The target is the glycerol uptake operon antiterminator regulatory protein, a bacterial regulator of glycerol uptake genes; the chain shown may be one domain of it. The binder is a minibinder of 68 residues. Everything said here about structures and outcomes is computed, by comparing a prediction model's interface scores for each design, and nothing has been measured in a laboratory.

Target sequence: MILPAIRSMKDLEKFVVTQYSTCVILDMHIGHVSNYIQFLNQHQKSAFIHIDLIKGMSTDEYAAEYIIQRYKVDGIVSTKPKIIKRAKQLGVKTILRTFIIDSNALKKSYELIQSADPDFVEVLPGLLYKAIENIHKVTGKKIIAGGLIEYPEEVEKALAAGATYVTTSNKELWKHCEIK

Starting binder sequence: QDEAYSYLRDLLRYLFEEYFEDYEREYARYRRRYGSDEAMMEAYMAEYPDYFGDEFREIIRRLLRRLR

The predicted pose of the binder on its target:
């Protein structure tokens, strides 16, 4: 299953005509959030908003609270456990984003996941199939494989390792995973 | 291309925020000296080689080769 990654209104327009129900919005300016959410609502689609990447806003739990309350977003993505905890308190779905740069980062991820109790854990890069497997087995969390996945075989390997979703902005991968 | 650049930018932001107390100053210092996200990532990996596992390092090297 693909979780489409959106970086522009053009990407969003392509997403809403797919069979996918939910996307992740990346790399937007704070002034665009309203338009993106309004467009999604018009098409009965849902989004996770990546708080860490919103330009024009501080990255903290107060900014997350503002976005959630102001725009009624369905979910939040962050690398920061404080933001994940606050979002959960406000009743939205959460993705804790983890960069697994080495074995110490892997061990640290277990502590962060235990503390923040996210709904999903995103593992970056999505090519770390062993890390996906380990985090899924150890934590029982649903895993999102994100970053640098280019080929259908890599999507298949991530899913086989235990990922529930693969995030990508690659439109060929959106099509390959068979929108019906 | 956009996926690779987006990942690299997110990774750099994470690394600076996680490992520097005054990450905005350090990010500006790297930006001034190296100019691009690619060069900053190369410099960061060279300066802090022990932070990165072999598999991760190889994935990033492939990424950086694509962006040249």
């Amino acid at each position: 299953m693909i979780l489409p990654a959106i970086r522009s209104m053009k990407d969003l327009e392509k997403f809403v005509v797919t069979q996918y129900s939910t996307c992740v919005i990346l790399d937007m300016h704070i002034g665009h959030v309203s338009n993106y959410i309004q467009f999604l609502n018009q098409h009965q689609k849902s989004a996770f908003i990546h708080i860490d990447l919103i330009k024009g806003m501080s990255t903290d739990e107060y900014a997350a609270e503002y976005i959630i309350q102001r725009y009624k977003v369905d979910g939040i993505v962050s690398t920061k456990p404080k933001i994940i905890k606050r979002a959960k308190q406000l009743g939205v779905k959460t993705i804790l984003r983890t960069f697994i740069i080495d074995s110490n980062a892997l061990k640290k991820s277990y502590e962060l996941i235990q503390s923040a109790d996210p709904d999903f854990v995103e593992v970056l890069p999505g090519l770390l199939y062993k890390a996906i497997e380990n985090i899924h087995k150890v934590t029982g969390k649903k895993i999102i494989a994100g970053g640098l996945i280019e080929y259908p075989e890599e999507v298949e390997k991530a899913l086989a390792a235990g990922a529930t979703y693969v995030t990508t902005s690659n439109k060929e991968l959106w099509k390959h995973c068979e929108i019906k | 291309q956009d996926e690779a650049y987006s990942y690299l930018r997110d990774l750099l932001r994470y690394l600076f925020e996680e490992y520097f107390e005054d990450y905005e100053r350090e990010y500006a210092r790297y930006r001034r000296r190296y100019g691009s996200d690619e060069a900053m990532m190369e410099a960061y990996m060279a300066e802090y080689p022990d932070y990165f596992g072999d598999e991760f390092r190889e994935i990033i090297r492939r990424l950086l080769r694509r962006l040249r």

Consider the site first. Its middle is greasy: the target's Phe99, Ile100, Ile101, Leu124, Pro125, Leu127, Leu128 and Leu148 offer nonpolar surface, with Gly147 beside them. Around this lie charged residues, positive ones such as Arg7, Lys55, Arg97, Lys80 and Lys108, and negative ones such as Asp27, Asp102 and Glu150. The starting binder meets this surface mainly with its first and fourth helices, plus a loop near Gly53. Each design below changes the incumbent, meaning the best design so far, and replaces it only if it scores higher.

What happens when a tyrosine in the greasy middle loses its hydroxyl? The substitution is Y7F, on the binder's helix 1. Tyr7 lies against the target's Phe99, Leu124, Pro125, Gly147 and Leu148.

Result: Y7F is predicted to be advantageous, and it is carried forward. Phe7 keeps all the same neighbors. The likely reason is that a purely nonpolar ring suits this surface better than one carrying a polar group.

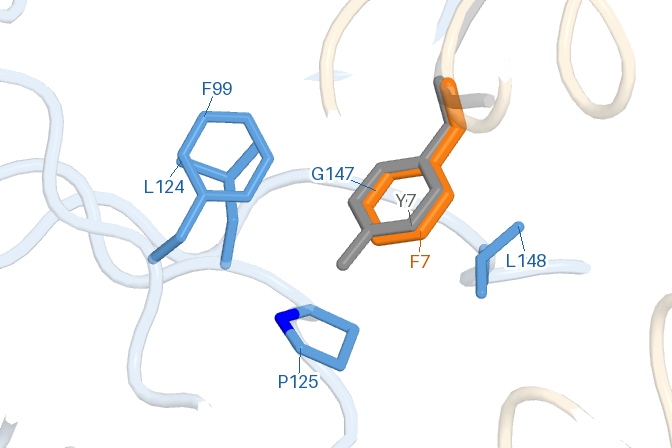
Y7F beside target residues Phe99, Leu124, Pro125, Gly147 and Leu148; the old side chain is gray, the new one orange and the target's residues blue. Each close-up shows one of several predicted models, with close polar atoms joined by dashes; the text follows the consensus of the predictions, so the two can differ.

Can a glycine in the binder's loop take on a side chain? The substitution is G53H. Gly53 has no side chain, but its backbone hydrogen-bonds to the backbone of the target's Ile101.

Result: this design scores below the incumbent, so Gly53 stays. His53 keeps the backbone bond and even gains contact with the target's Asp102, so the contacts don't explain the loss. Added bulk in a tight loop is one possible cost.

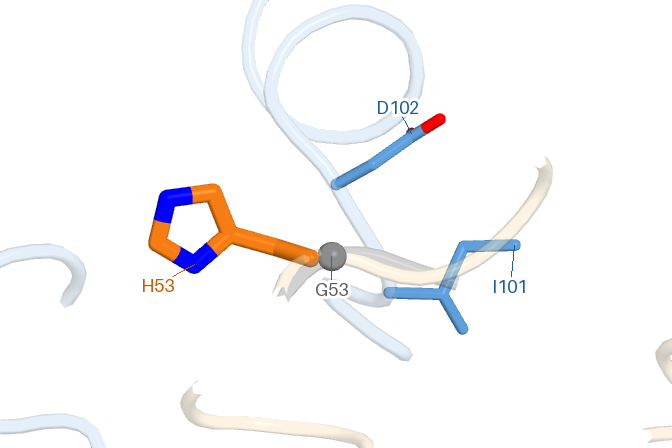
G53H beside target residues Ile101 and Asp102.

How does a larger aromatic ring on helix 1 fare, when a loop residue changes with it? The substitutions are Y14W/Y51R. Tyr14 rests on the target's Phe99, while Tyr51 makes only marginal contact with Ile101 and Asp102.

Result: the pair is expected to enhance affinity, and both substitutions are carried forward. Trp14 now reaches Thr79 and Ile101 as well as Phe99, whereas Arg51 remains marginal. The wider ring plausibly helps by covering more surface, but the two changes came together, so the gain can't be assigned to either.

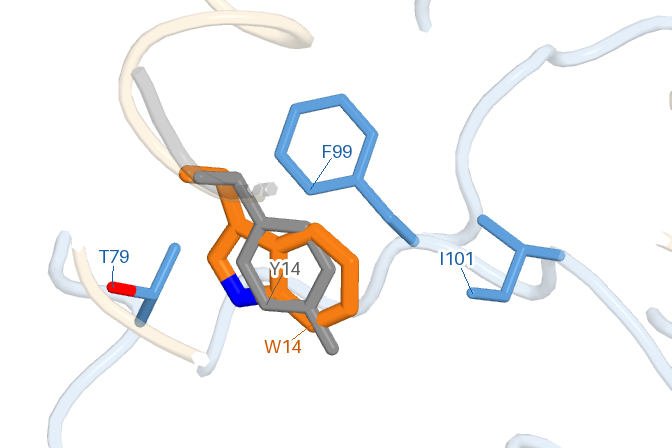
Y14W beside target residues Thr79, Phe99 and Ile101.

What if position 7 shrinks while a charge flips further along the helix? The substitutions are F7V/E17R. The binder's Phe7 sits on Phe99, Leu124, Pro125, Gly147 and Leu148, and its Glu17 forms a salt bridge with the target's Lys80.

Result: the design scores far below the incumbent and is dropped. Val7 holds on to Leu148 alone, and Arg17 puts a positive charge near Lys80. Lost nonpolar contact and charge repulsion could both contribute, and this design can't separate them.

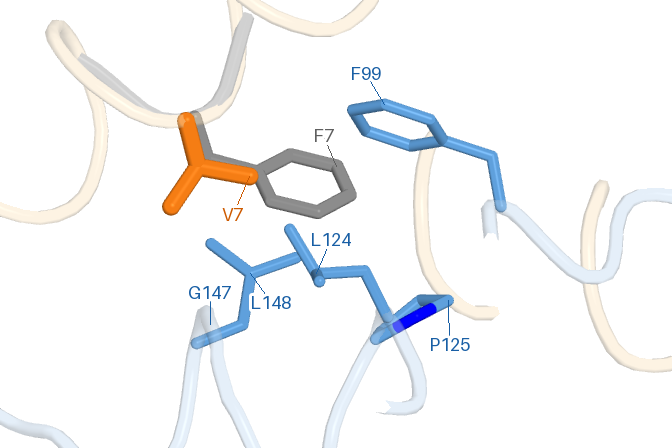
F7V beside target residues Phe99, Leu124, Pro125, Gly147 and Leu148.

Could a long, charged side chain do the work of the ring at position 7? The substitution is F7R, made alone, and it replaces the same Phe7 with the same greasy neighbors.

Result: F7R is predicted to be severely damaging, and Phe7 stays. Arg7 of the binder finds a salt bridge with the target's Glu122 and a hydrogen bond to Thr167, but it loses Phe99, Leu124 and Pro125 and sits near the positive Arg97. New polar bonds apparently don't repay the lost nonpolar contact.

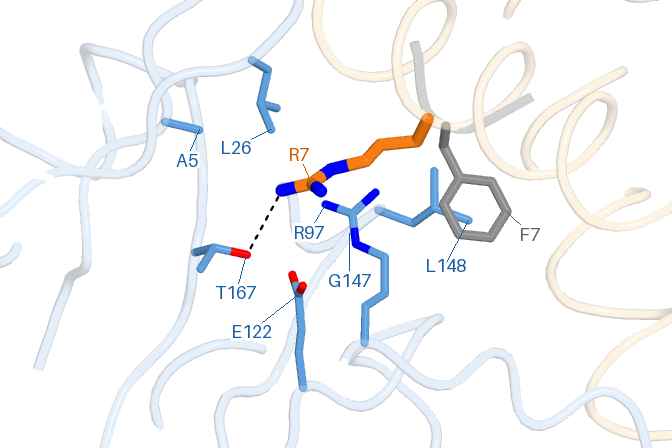
F7R beside target residues including Arg97, Glu122, Gly147, Leu148 and Thr167.

What do two small residues near the start of helix 1 contribute? The substitutions are A4L/S6A. Ala4 only grazes the target's Leu148, while Ser6 touches the target's Arg7 and hydrogen-bonds to it.

Result: the pair is predicted to be tolerated, scoring level with the incumbent, and is not carried forward. Leu4 adds a slight touch on Glu150; Ala6 still meets Arg7 but without the hydrogen bond. Perhaps that bond is worth little, though a small gain at one position could also be hiding a small loss at the other.

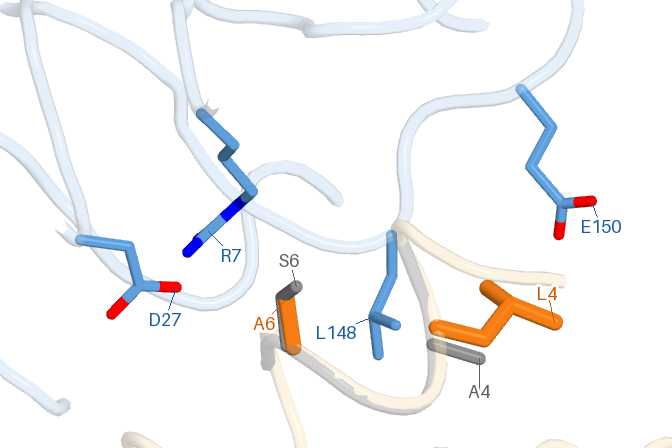
A4L and S6A beside target residues Arg7, Asp27, Leu148 and Glu150.

Does reversing a charge at the rim matter? The substitution is R9E. The binder's Arg9 forms a salt bridge with the target's Asp27, but it also lies near the positive Lys55.

Result: the change is predicted to be neutral, and Arg9 stays. Glu9 makes no steady contact with the target. A fair inference is that Arg9's attraction to Asp27 is largely offset by its repulsion from Lys55.

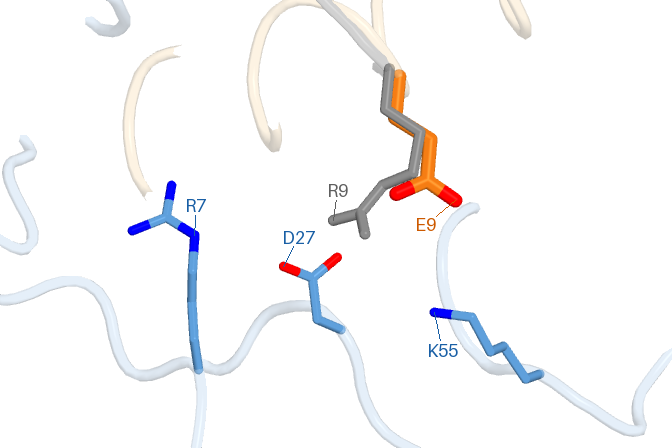
R9E beside target residues Arg7, Asp27 and Lys55.

How do two hydroxyls fare when added to two rings in the greasy middle? The substitutions are F7Y/F56Y. Phe7 has the neighbors already described; Phe56, on helix 4, lies against the target's Ile100, Ile101 and Pro125.

Result: this design scores below the incumbent and is set aside. Tyr7 loses touch with Gly147, while Tyr56 keeps its neighbors and adds Leu128. Polar groups on a nonpolar surface are a plausible cost, but the pair doesn't show which ring matters.

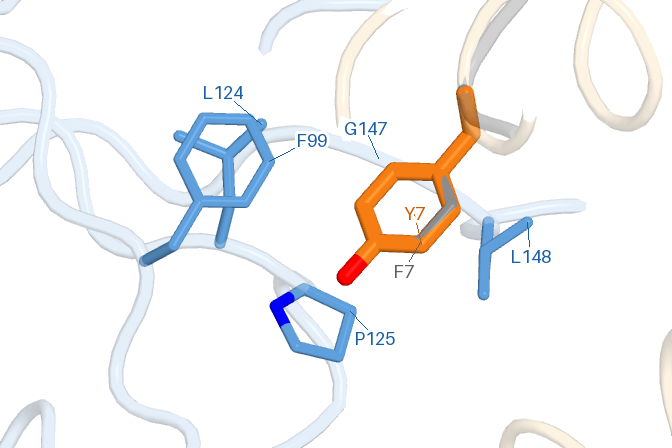
F7Y, from the F7Y/F56Y design, beside target residues Phe99, Leu124, Pro125, Gly147 and Leu148.

And if only the ring at position 7 gets its hydroxyl? The substitution is F7Y, with Phe56 left alone. Phe7 still rests on Phe99, Leu124, Pro125, Gly147 and Leu148.

Result: F7Y alone is expected to reduce affinity, so Phe7 stays. Tyr7 keeps every neighbor but Gly147. This agrees with the opening comparison of the same two residues, and the hydroxyl's poor fit with nonpolar surroundings remains the likely reason. What F56Y does by itself is still unknown.

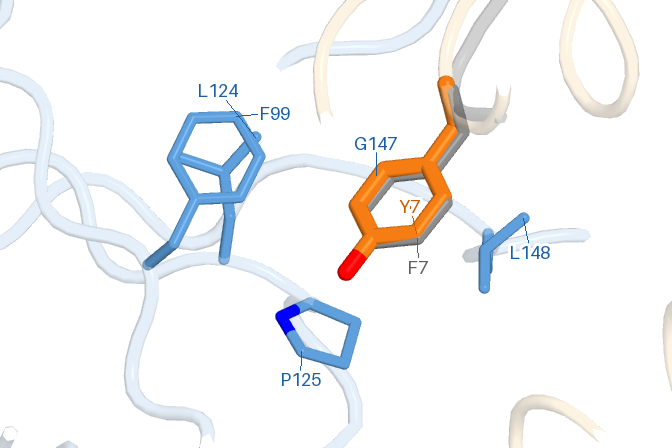
F7Y, made alone, beside target residues Phe99, Leu124, Pro125, Gly147 and Leu148.

What if Arg9 is trimmed back rather than reversed? The substitution is R9A, which removes the side chain that bridges to the target's Asp27 and lies near Lys55.

Result: the design scores about even with the incumbent, and Arg9 is kept. Ala9 has no steady contact with the target. Positive, negative and neutral residues all score alike here, which supports the idea that this salt bridge adds little overall.

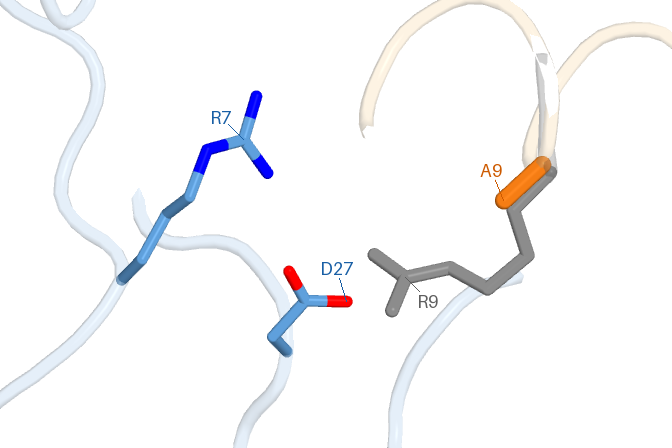
R9A beside target residues Arg7 and Asp27.

Does the length of an acidic side chain matter if its charge is kept? The substitution is E18D, on helix 1. Glu18 forms a salt bridge with the target's Lys108.

Result: E18D is predicted to be damaging, and Glu18 stays. Asp18 makes no steady contact with the target. The charge is unchanged, so the shorter side chain probably fails to reach Lys108.

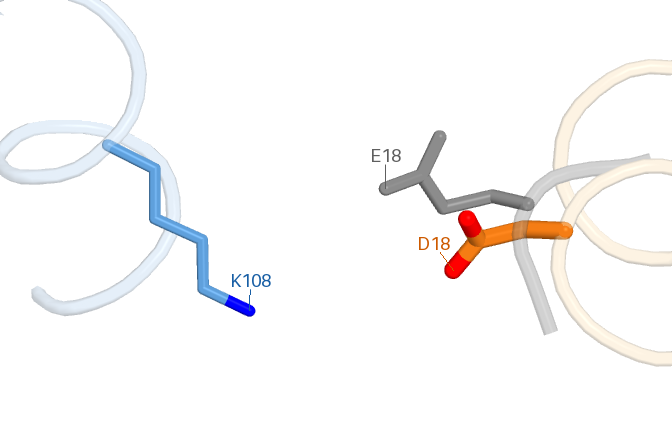
E18D beside target residue Lys108.

What of the opposite change, a longer acid in the loop? The substitution is D50E. Asp50 is only marginally in contact with the target's Asp102.

Result: the design is predicted to be tolerated, with no real change, and Asp50 is retained. Glu50 is just as marginal, which probably explains why little happens.

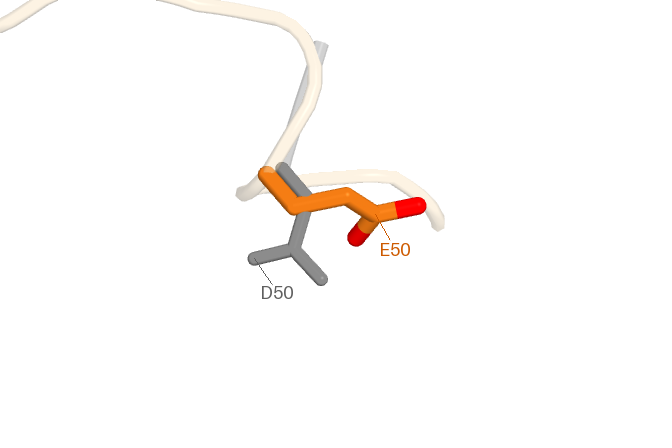
D50E, with no target residue close enough to be drawn.

How much nonpolar bulk does helix 4 need near Leu148? The substitution is L63V. The binder's Leu63 lies against that target residue.

Result: L63V scores on a par with the incumbent, which is left as it was. Val63 still meets Leu148, although Phe7 loses Gly147 and Asp10 loses Leu53 elsewhere. The smaller side chain is apparently nonpolar enough and large enough for this spot.

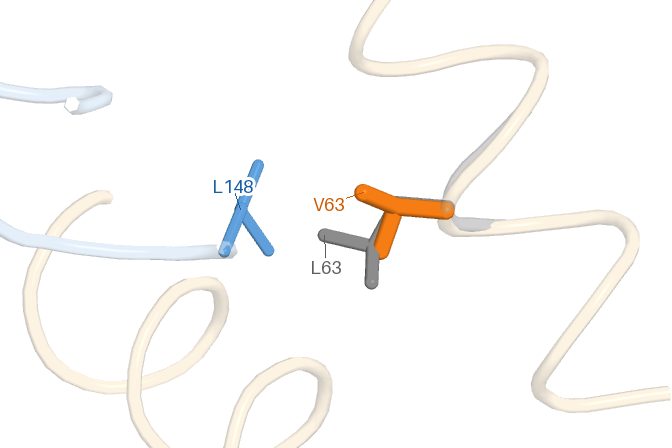
L63V beside target residue Leu148.

Can an acid near the start of helix 1 give up its charge while a nearby leucine becomes a ring? The substitutions are E3Q/L15F. Glu3 hydrogen-bonds to the target's Ser169, at both its backbone and its side chain; Leu15 makes slight contact with Ile101.

Result: the pair is expected to reduce affinity and is rejected. Gln3 actually gains hydrogen bonds, to Thr168 and the backbone of Ile149, and Phe15 touches no more than Leu15 did. The contacts at these positions don't explain the loss. Losing a negative charge near the target's Arg7 may play a part, but neither change is isolated.

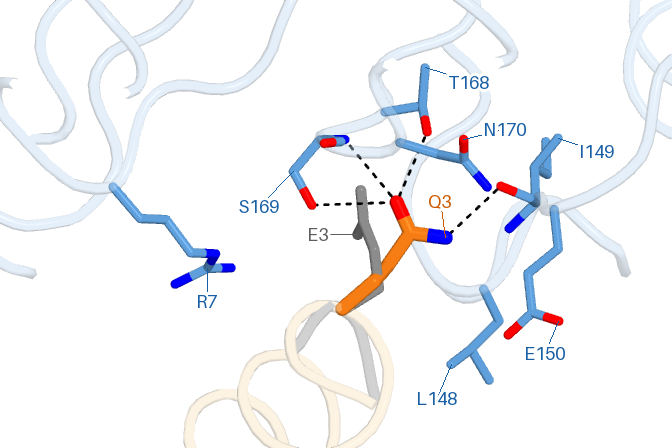
E3Q beside target residues including Arg7, Ile149, Glu150, Thr168 and Ser169.

What if position 3 becomes aromatic while position 14 returns to tyrosine? The substitutions are E3F/W14Y. Glu3 holds Ser169 as before, and Trp14 covers the target's Thr79, Phe99 and Ile101.

Result: this design scores below the incumbent and goes no further. Phe3 loses the hydrogen bonds to Ser169 and lies against Glu150, while Tyr14 keeps only Phe99. Both losses are plausible causes, and the design can't divide the blame.

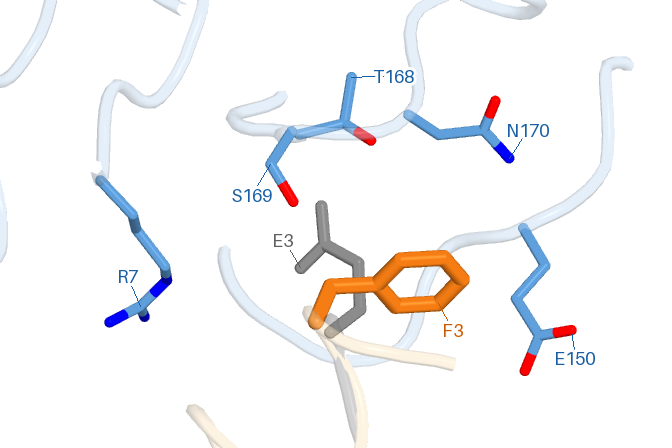
E3F beside target residues Arg7, Glu150, Thr168, Ser169 and Asn170.

The best design overall is therefore the incumbent carrying Y7F, Y14W and Y51R. It is predicted to be much better than the starting binder, with a confidently modelled interface.

Final binder sequence: QDEAYSFLRDLLRWLFEEYFEDYEREYARYRRRYGSDEAMMEAYMAEYPDRFGDEFREIIRRLLRRLR

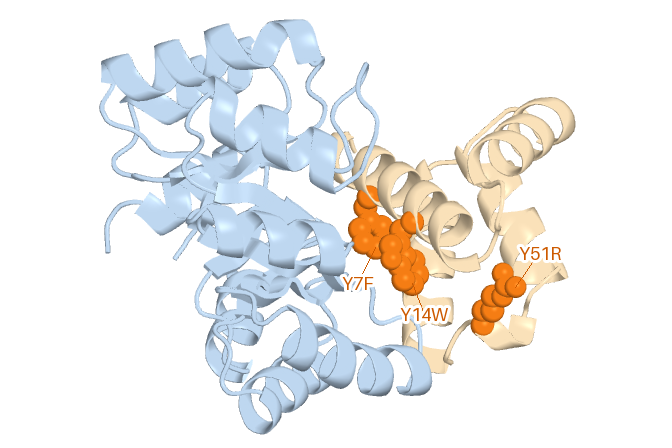
The whole final complex, with the target pale blue, the binder pale orange and the side chains that differ from the start shown as orange spheres.

What, then, does this target want from a binder? The predictions favor a nonpolar aromatic ring at position 7, against Phe99, Leu124, Pro125 and Leu148. Phenylalanine outscores tyrosine there, and arginine is far worse; valine also fares badly, though only alongside E17R. At position 14 they lean toward tryptophan, but that residue was never tested alone. Position 18 calls for an acid long enough to reach Lys108, so glutamate rather than aspartate. Glutamate also looks preferable at position 3, near Ser169 and Arg7, although both replacements came with other changes. Glycine is favored over histidine at position 53.

Other positions are more forgiving. Position 9 accepts arginine, glutamate or alanine, position 50 either acid, and position 63 leucine or valine. Phe56 and Ile59 also cover greasy surface in the model, but their own contributions remain untested. The main things to avoid are polar or charged groups at position 7, and acids too short to reach their partner. Position 17 is best kept acidic opposite Lys80, as a cautious reading of a joint result. A new contact alone is a poor guide: several designs gain one and still score lower.